Mutations in a minibinder directed at a Bacteroidota DUF4468 domain-containing protein

Target, the DUF4468 protein (possibly one domain of it): MTKVSLLVFLFIVPYLSYSQDFIEKVDGEETFFEYIATFDSSMTQSKLFSMFQVNLMKTYKGTLIPSDIINEGEGRIFAKCKSKKLKYDNGIIKDGGFFGYNIHVITRDGKAKIVVNNIDYVAGEMIHMKSGTKFTSEQPDNWTKSALWNNQSKKEWAKMKDQFRNEINIILKELIKVDKTISDDF

Starting binder, 63 residues: DLDEVEELLKQALYNFEQVSAAIYDALLAQGRKGEAAEFKRLYNRVRRQFKKMFDFLDELKEQ

The site consists mainly of target loops, around Asn90 to Lys94, Glu125 to His128 and Trp143 to Trp149, with Ile93 and Lys94 on a strand. The binder faces it with two helices. All residues named here from position 90 upward are the target's, and the rest are the binder's. The structures and binding effects are all computed, not measured. Each variant is built from and compared with the template, the best design so far.

Taken as a pair, Ala21 to His and Leu28 to Lys, both in helix 1, are predicted to disfavor binding. Ala21 rests against target Trp149, while Leu28 only grazes Ala147. The variant cannot be placed reliably on the target. Histidine may crowd the tryptophan, but the two effects cannot be separated.

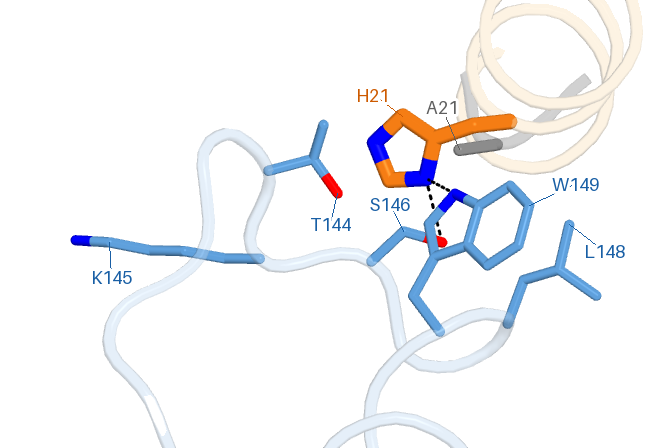
Ala21 to His near target Ser146, Leu148 and Trp149, with the old side chain gray, the new one orange and target residues blue. The close-ups each come from a single predicted structure, whose polar contacts are dashed; only those that persist from model to model count as bonds in the text.

Glu17 to Asp, in helix 1, is computed to be binding-neutral and is not kept. Either acid hydrogen-bonds to target His128 and lies against His128 and Trp149. The shorter side chain thus seems adequate, although binder Arg47 loses a hydrogen bond to Asn90.

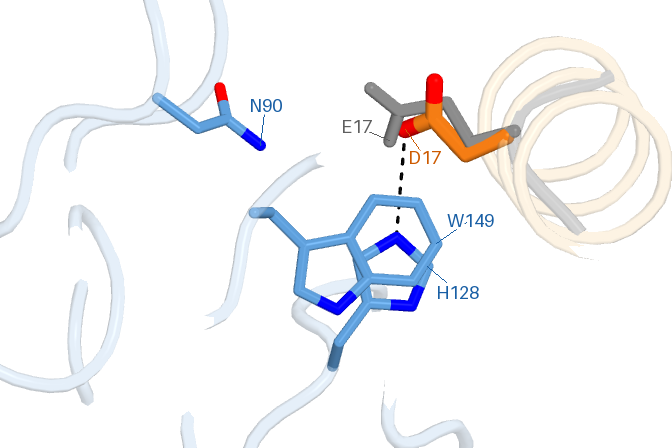
Glu17 to Asp, with target Asn90, His128 and Trp149.

Here Leu13 to Arg and Tyr24 to Glu are examined in helix 1. Predicted binding is diminished. Leu13 contacts target Ile92, and Tyr24 covers Ala147 and Leu148. Burying charges against these nonpolar groups is plausibly costly, though there is no dependable model of the variant complex and neither mutation is isolated.

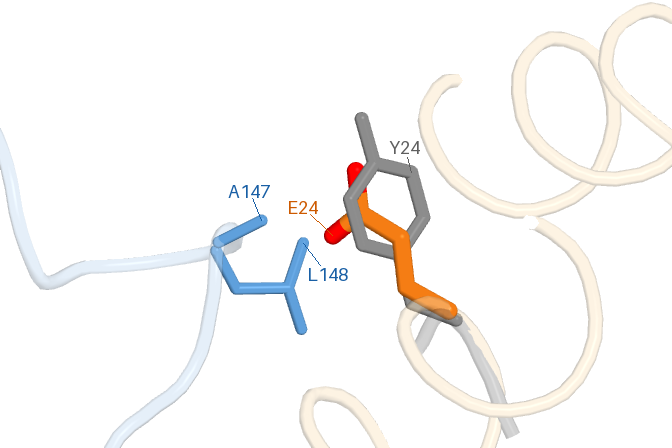
Tyr24 to Glu by target Ala147 and Leu148, with the variant overlaid on the template's pose.

For Glu7 to Asp, in helix 1, the prediction is essentially unchanged binding, and Glu7 stays. Both side chains put a negative charge near target Glu125, so shortening presumably leaves any repulsion in place.

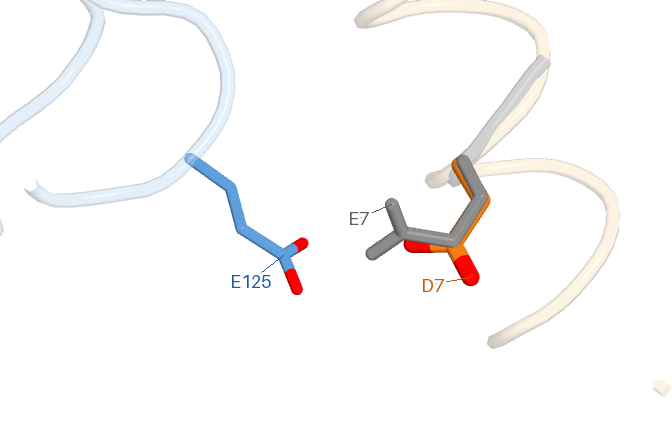
Glu7 to Asp, with target Glu125.

Taken together, Glu17 to Lys and Lys51 to Phe appear to disfavor binding in the model, which finds no trustworthy bound arrangement. The first reverses the charge beside target His128 and Trp149. The second puts an aromatic ring on helix 2 where lysine meets Ile92. Either could be responsible.

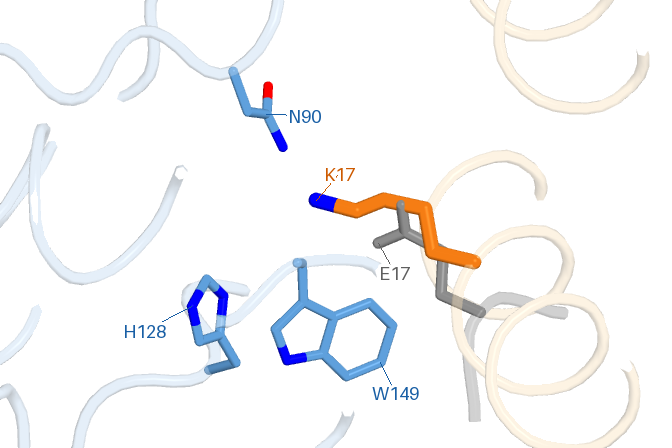
Glu17 to Lys, with target Asn90, His128 and Trp149.

Lys51 to Ile is predicted to be binding-neutral and is not adopted. Isoleucine sits against target Ile92 as lysine does, suggesting that this contact needs hydrocarbon rather than charge. Binder Arg47 again gives up a hydrogen bond to Asn90.

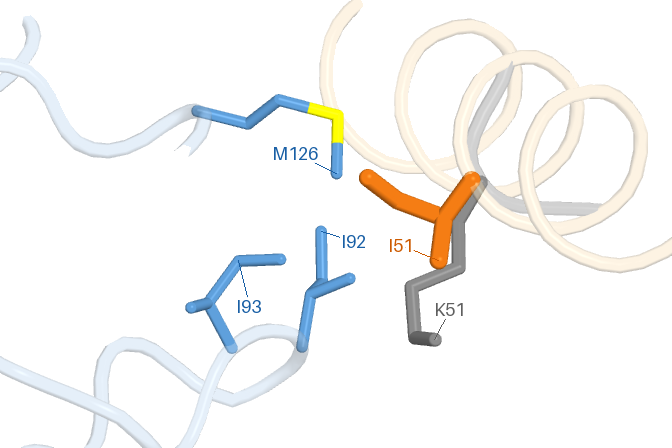
Lys51 to Ile near target Ile92, Ile93 and Met126, with the template overlaid on the variant's pose.

Here Gln18 to Thr, in helix 1, is examined. Computed binding is enhanced, and this variant becomes the template. Glutamine hydrogen-bonds to target His128 and Thr144, whereas the smaller threonine only brushes His128. The contacts do not explain the gain.

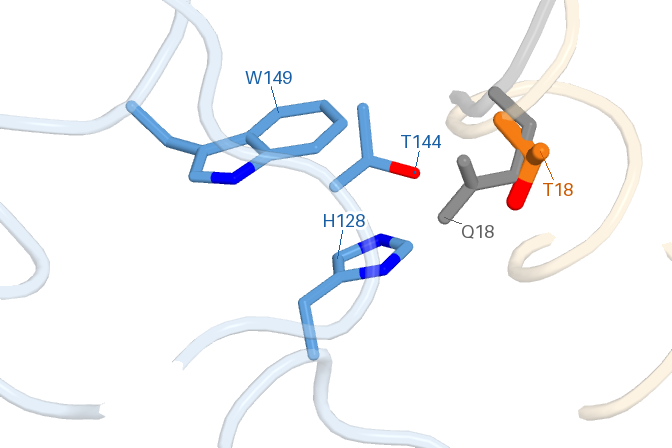
Gln18 to Thr, with target His128, Thr144 and Trp149.

With Ala21 to Leu and Tyr43 to Met, predicted binding is weakened relative to the template. Ala21 adjoins target Trp149, and Tyr43, in helix 2, leans on Leu148. The variant's contacts are too uncertain to describe. Crowding at position 21 would fit both this result and the histidine variant, but removing the tyrosine may also matter.

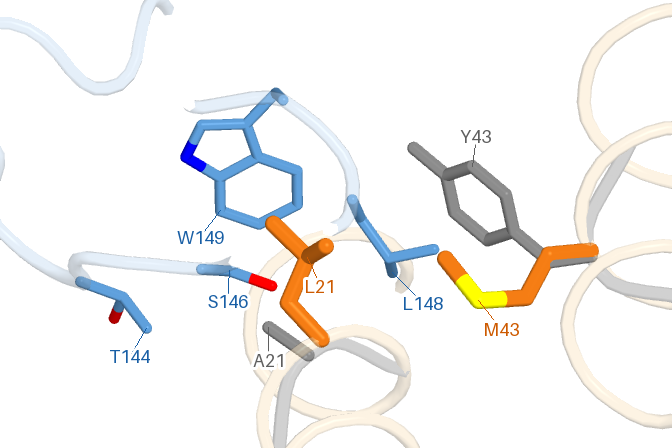
Ala21 to Leu and Tyr43 to Met overlaid on the template's pose, with target Thr144, Ser146, Leu148 and Trp149.

Taken on its own, Tyr43 to Leu is expected to disfavor binding. Leucine still reaches target Leu148, so a nonpolar contact alone seems insufficient. The broad aromatic ring may cover this loop better than an aliphatic chain, which would also fit the methionine variant.

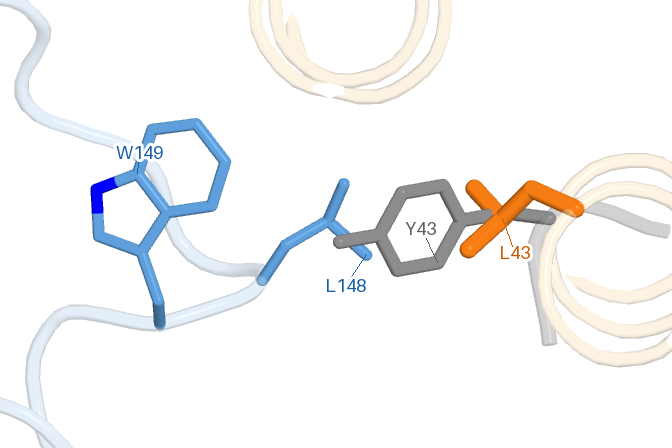
Tyr43 to Leu, with target Leu148 and Trp149.

Tyr14 to Leu, in helix 1, is a predicted loss for binding. In the template, the ring spans target Met126, Ile127 and His128. With leucine, no reliable complex emerges. On this template, the smaller side chain may fail to seat against that loop.

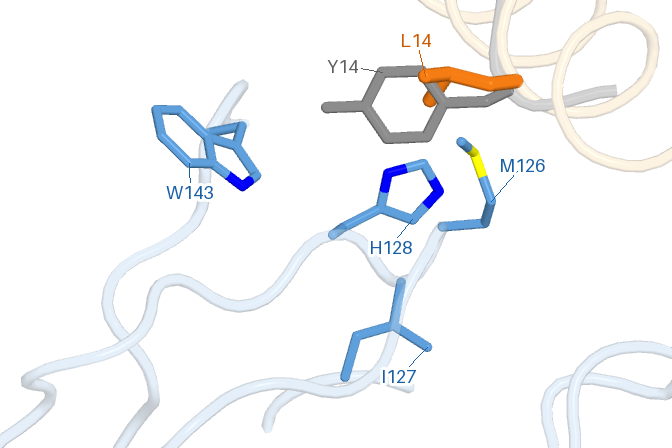
Tyr14 to Leu, with target Met126, Ile127, His128 and Trp143.

Here Lys10 to Tyr and Gln11 to Arg are examined in helix 1. Modelled binding is enhanced, and both enter the template. Old and new residues alike touch target Met126. Tyr10 also hydrogen-bonds to the Ile93 backbone and lies along Lys94, while Arg11 forms a salt bridge with Glu125. Target Lys94 additionally gains contact with binder Leu13 and a salt bridge with Glu17. A hydroxyl-bearing ring and a complementary charge both suit this partly polar surface, but their separate contributions are unknown.

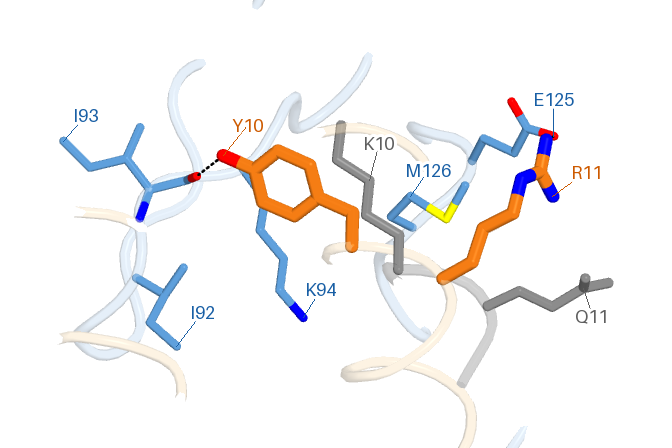
Lys10 to Tyr and Gln11 to Arg, with target Ile92, Ile93, Lys94, Glu125 and Met126.

For Tyr14 to Leu combined with Ala21 to Gly, the prediction is improved binding, and both are carried forward. Leu14 retains the contacts with target Met126, Ile127 and His128 and also reaches Trp143. Gly21 trades alanine's contact with Trp149 for a backbone hydrogen bond to Ser146. Binder Thr18 now hydrogen-bonds to His128. Glu17 loses its own bond to His128 and its packing against Trp149, but gains a backbone hydrogen bond to Trp149.

Removing the methyl group at position 21 may let the helix settle where leucine fits. However, Tyr10 and Arg11 have also arrived since Leu14 was tried alone, so the reversal cannot be credited specifically to glycine.

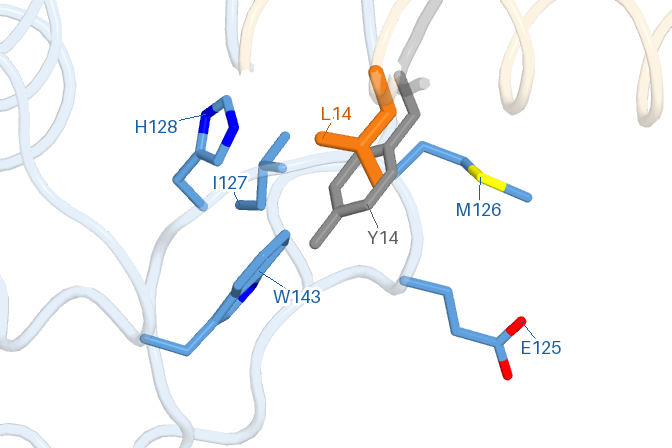
Tyr14 to Leu, with target Glu125, Met126, Ile127, His128 and Trp143.

Taken on its own, Glu17 to Gln is computed to disfavor binding. The amide keeps a hydrogen bond to target Asn90 and rests against His128 and Trp149, but the Lys94 salt bridge and the backbone bond to Trp149 disappear. Nearby, binder Glu7 pairs with Lys94 instead, and Glu6 and Tyr10 meet Ile92, while Tyr10 loses its bond to Ile93 and Leu13 leaves Ile92. Since glutamine is about the size of glutamate, the negative charge is probably what matters.

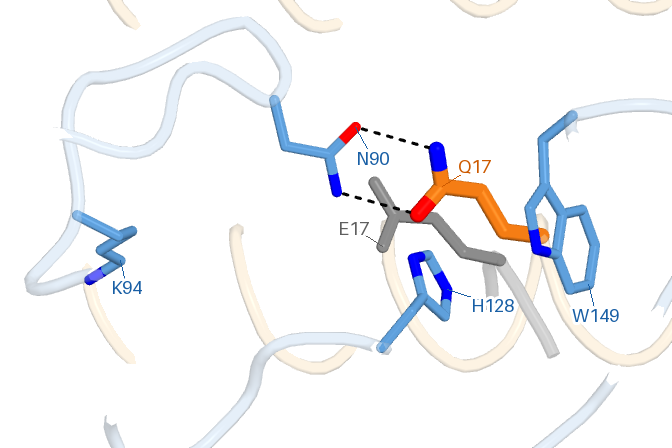
Glu17 to Gln, with target Asn90, Lys94, His128 and Trp149.

Arg47 to Lys, in helix 2, is a predicted gain for binding and joins the template. Lysine preserves the positive charge and the hydrogen bond to the backbone of target Asn90, but drops the bond to its side chain. Elsewhere, binder Glu7 comes against Met126. These small changes offer no clear reason for the improvement.

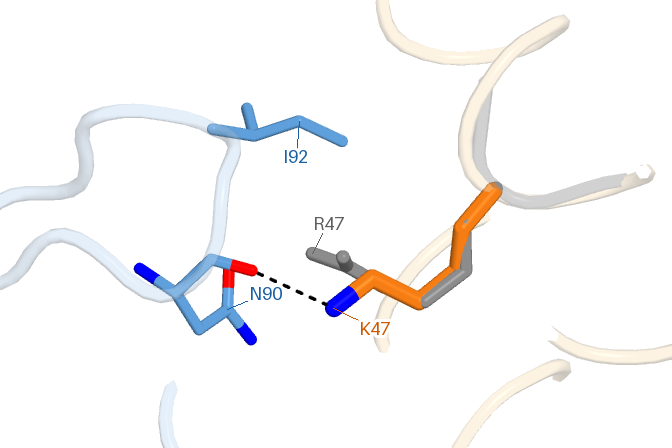
Arg47 to Lys, with target Asn90 and Ile92.

Here Val5 to Ile in helix 1 and Phe50 to Tyr in helix 2 are examined. Predicted binding is essentially unaffected, and neither is kept. Position 5 makes no consistent contact with the target, and either ring at position 50 merely skims Ile92.

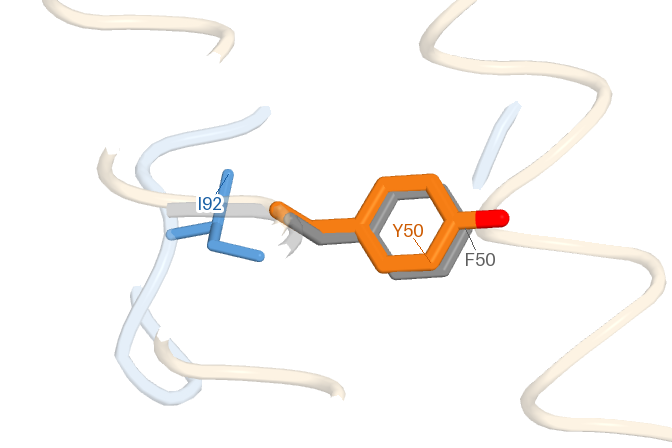
Phe50 to Tyr, with target Ile92.

With Ala26 to Tyr and Phe50 to Tyr, computed binding is about unchanged, and the template stands. Position 26, in helix 1, has no lasting target contact with either side chain, and Tyr50 remains at the edge of Ile92. The salt bridge between binder Arg11 and target Glu125, by now absent from the template, returns without evident benefit.

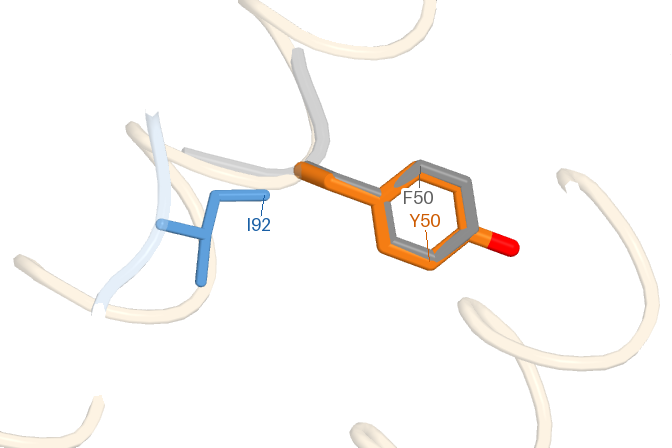
Phe50 to Tyr beside target Ile92.

Taken on its own, Glu38 to Lys appears binding-neutral in the model and is not retained. Neither residue at this helix 2 position steadily engages the target, which probably explains why charge reversal is tolerated.

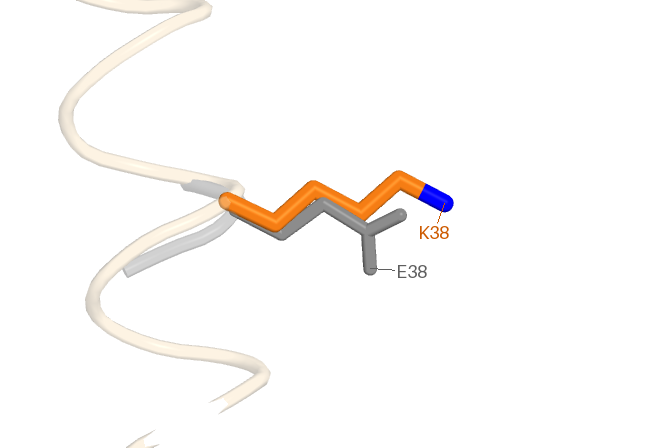
Glu38 to Lys, with no target residue near enough to draw.

The best design carries Lys10 to Tyr, Gln11 to Arg, Tyr14 to Leu, Gln18 to Thr, Ala21 to Gly and Arg47 to Lys. Its predicted binding is far better than the starting binder's, and its interface is modelled with confidence.

Final binder: DLDEVEELLYRALLNFETVSGAIYDALLAQGRKGEAAEFKRLYNRVKRQFKKMFDFLDELKEQ

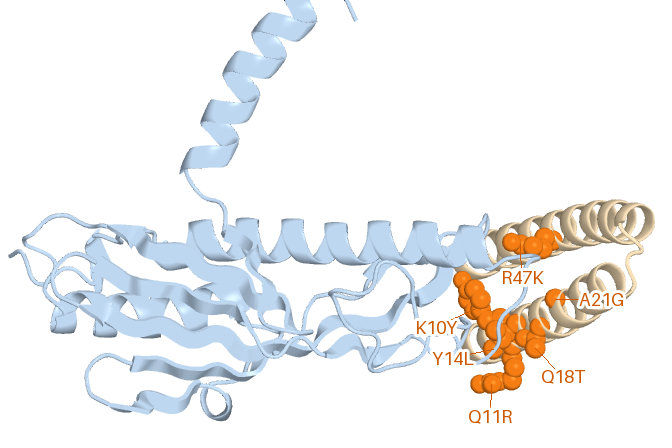
The final complex, with the target pale blue, the binder pale orange and side chains that differ from the start as orange spheres.

Against this target, the predictions favor a binder whose first helix carries most of the interface. They favor Tyr10 with Arg11 around target Met126, an acid at position 17 to pair with Lys94, and threonine over glutamine at position 18 beside His128. Leu14 is favored in the company of Gly21, Tyr10 and Arg11, but not without that group of changes. Leu13 and Tyr24 supply hydrophobic surface for Ile92 and Leu148, respectively, and Asp25, never varied, hydrogen-bonds to Ser146 and the Ala147 backbone. On helix 2, the predictions prefer tyrosine at position 43 against Leu148 and lysine at position 47 by the Asn90 backbone, with Lys40, Lys51 and Phe54 completing the packing.

They argue against removing the negative charge at position 17 or the ring at position 43. Less firmly, because the evidence comes from paired mutations, they discourage bulk at position 21 and charges at positions 13 and 24. The mutations tried outside the interface or at its fringe bring no predicted benefit.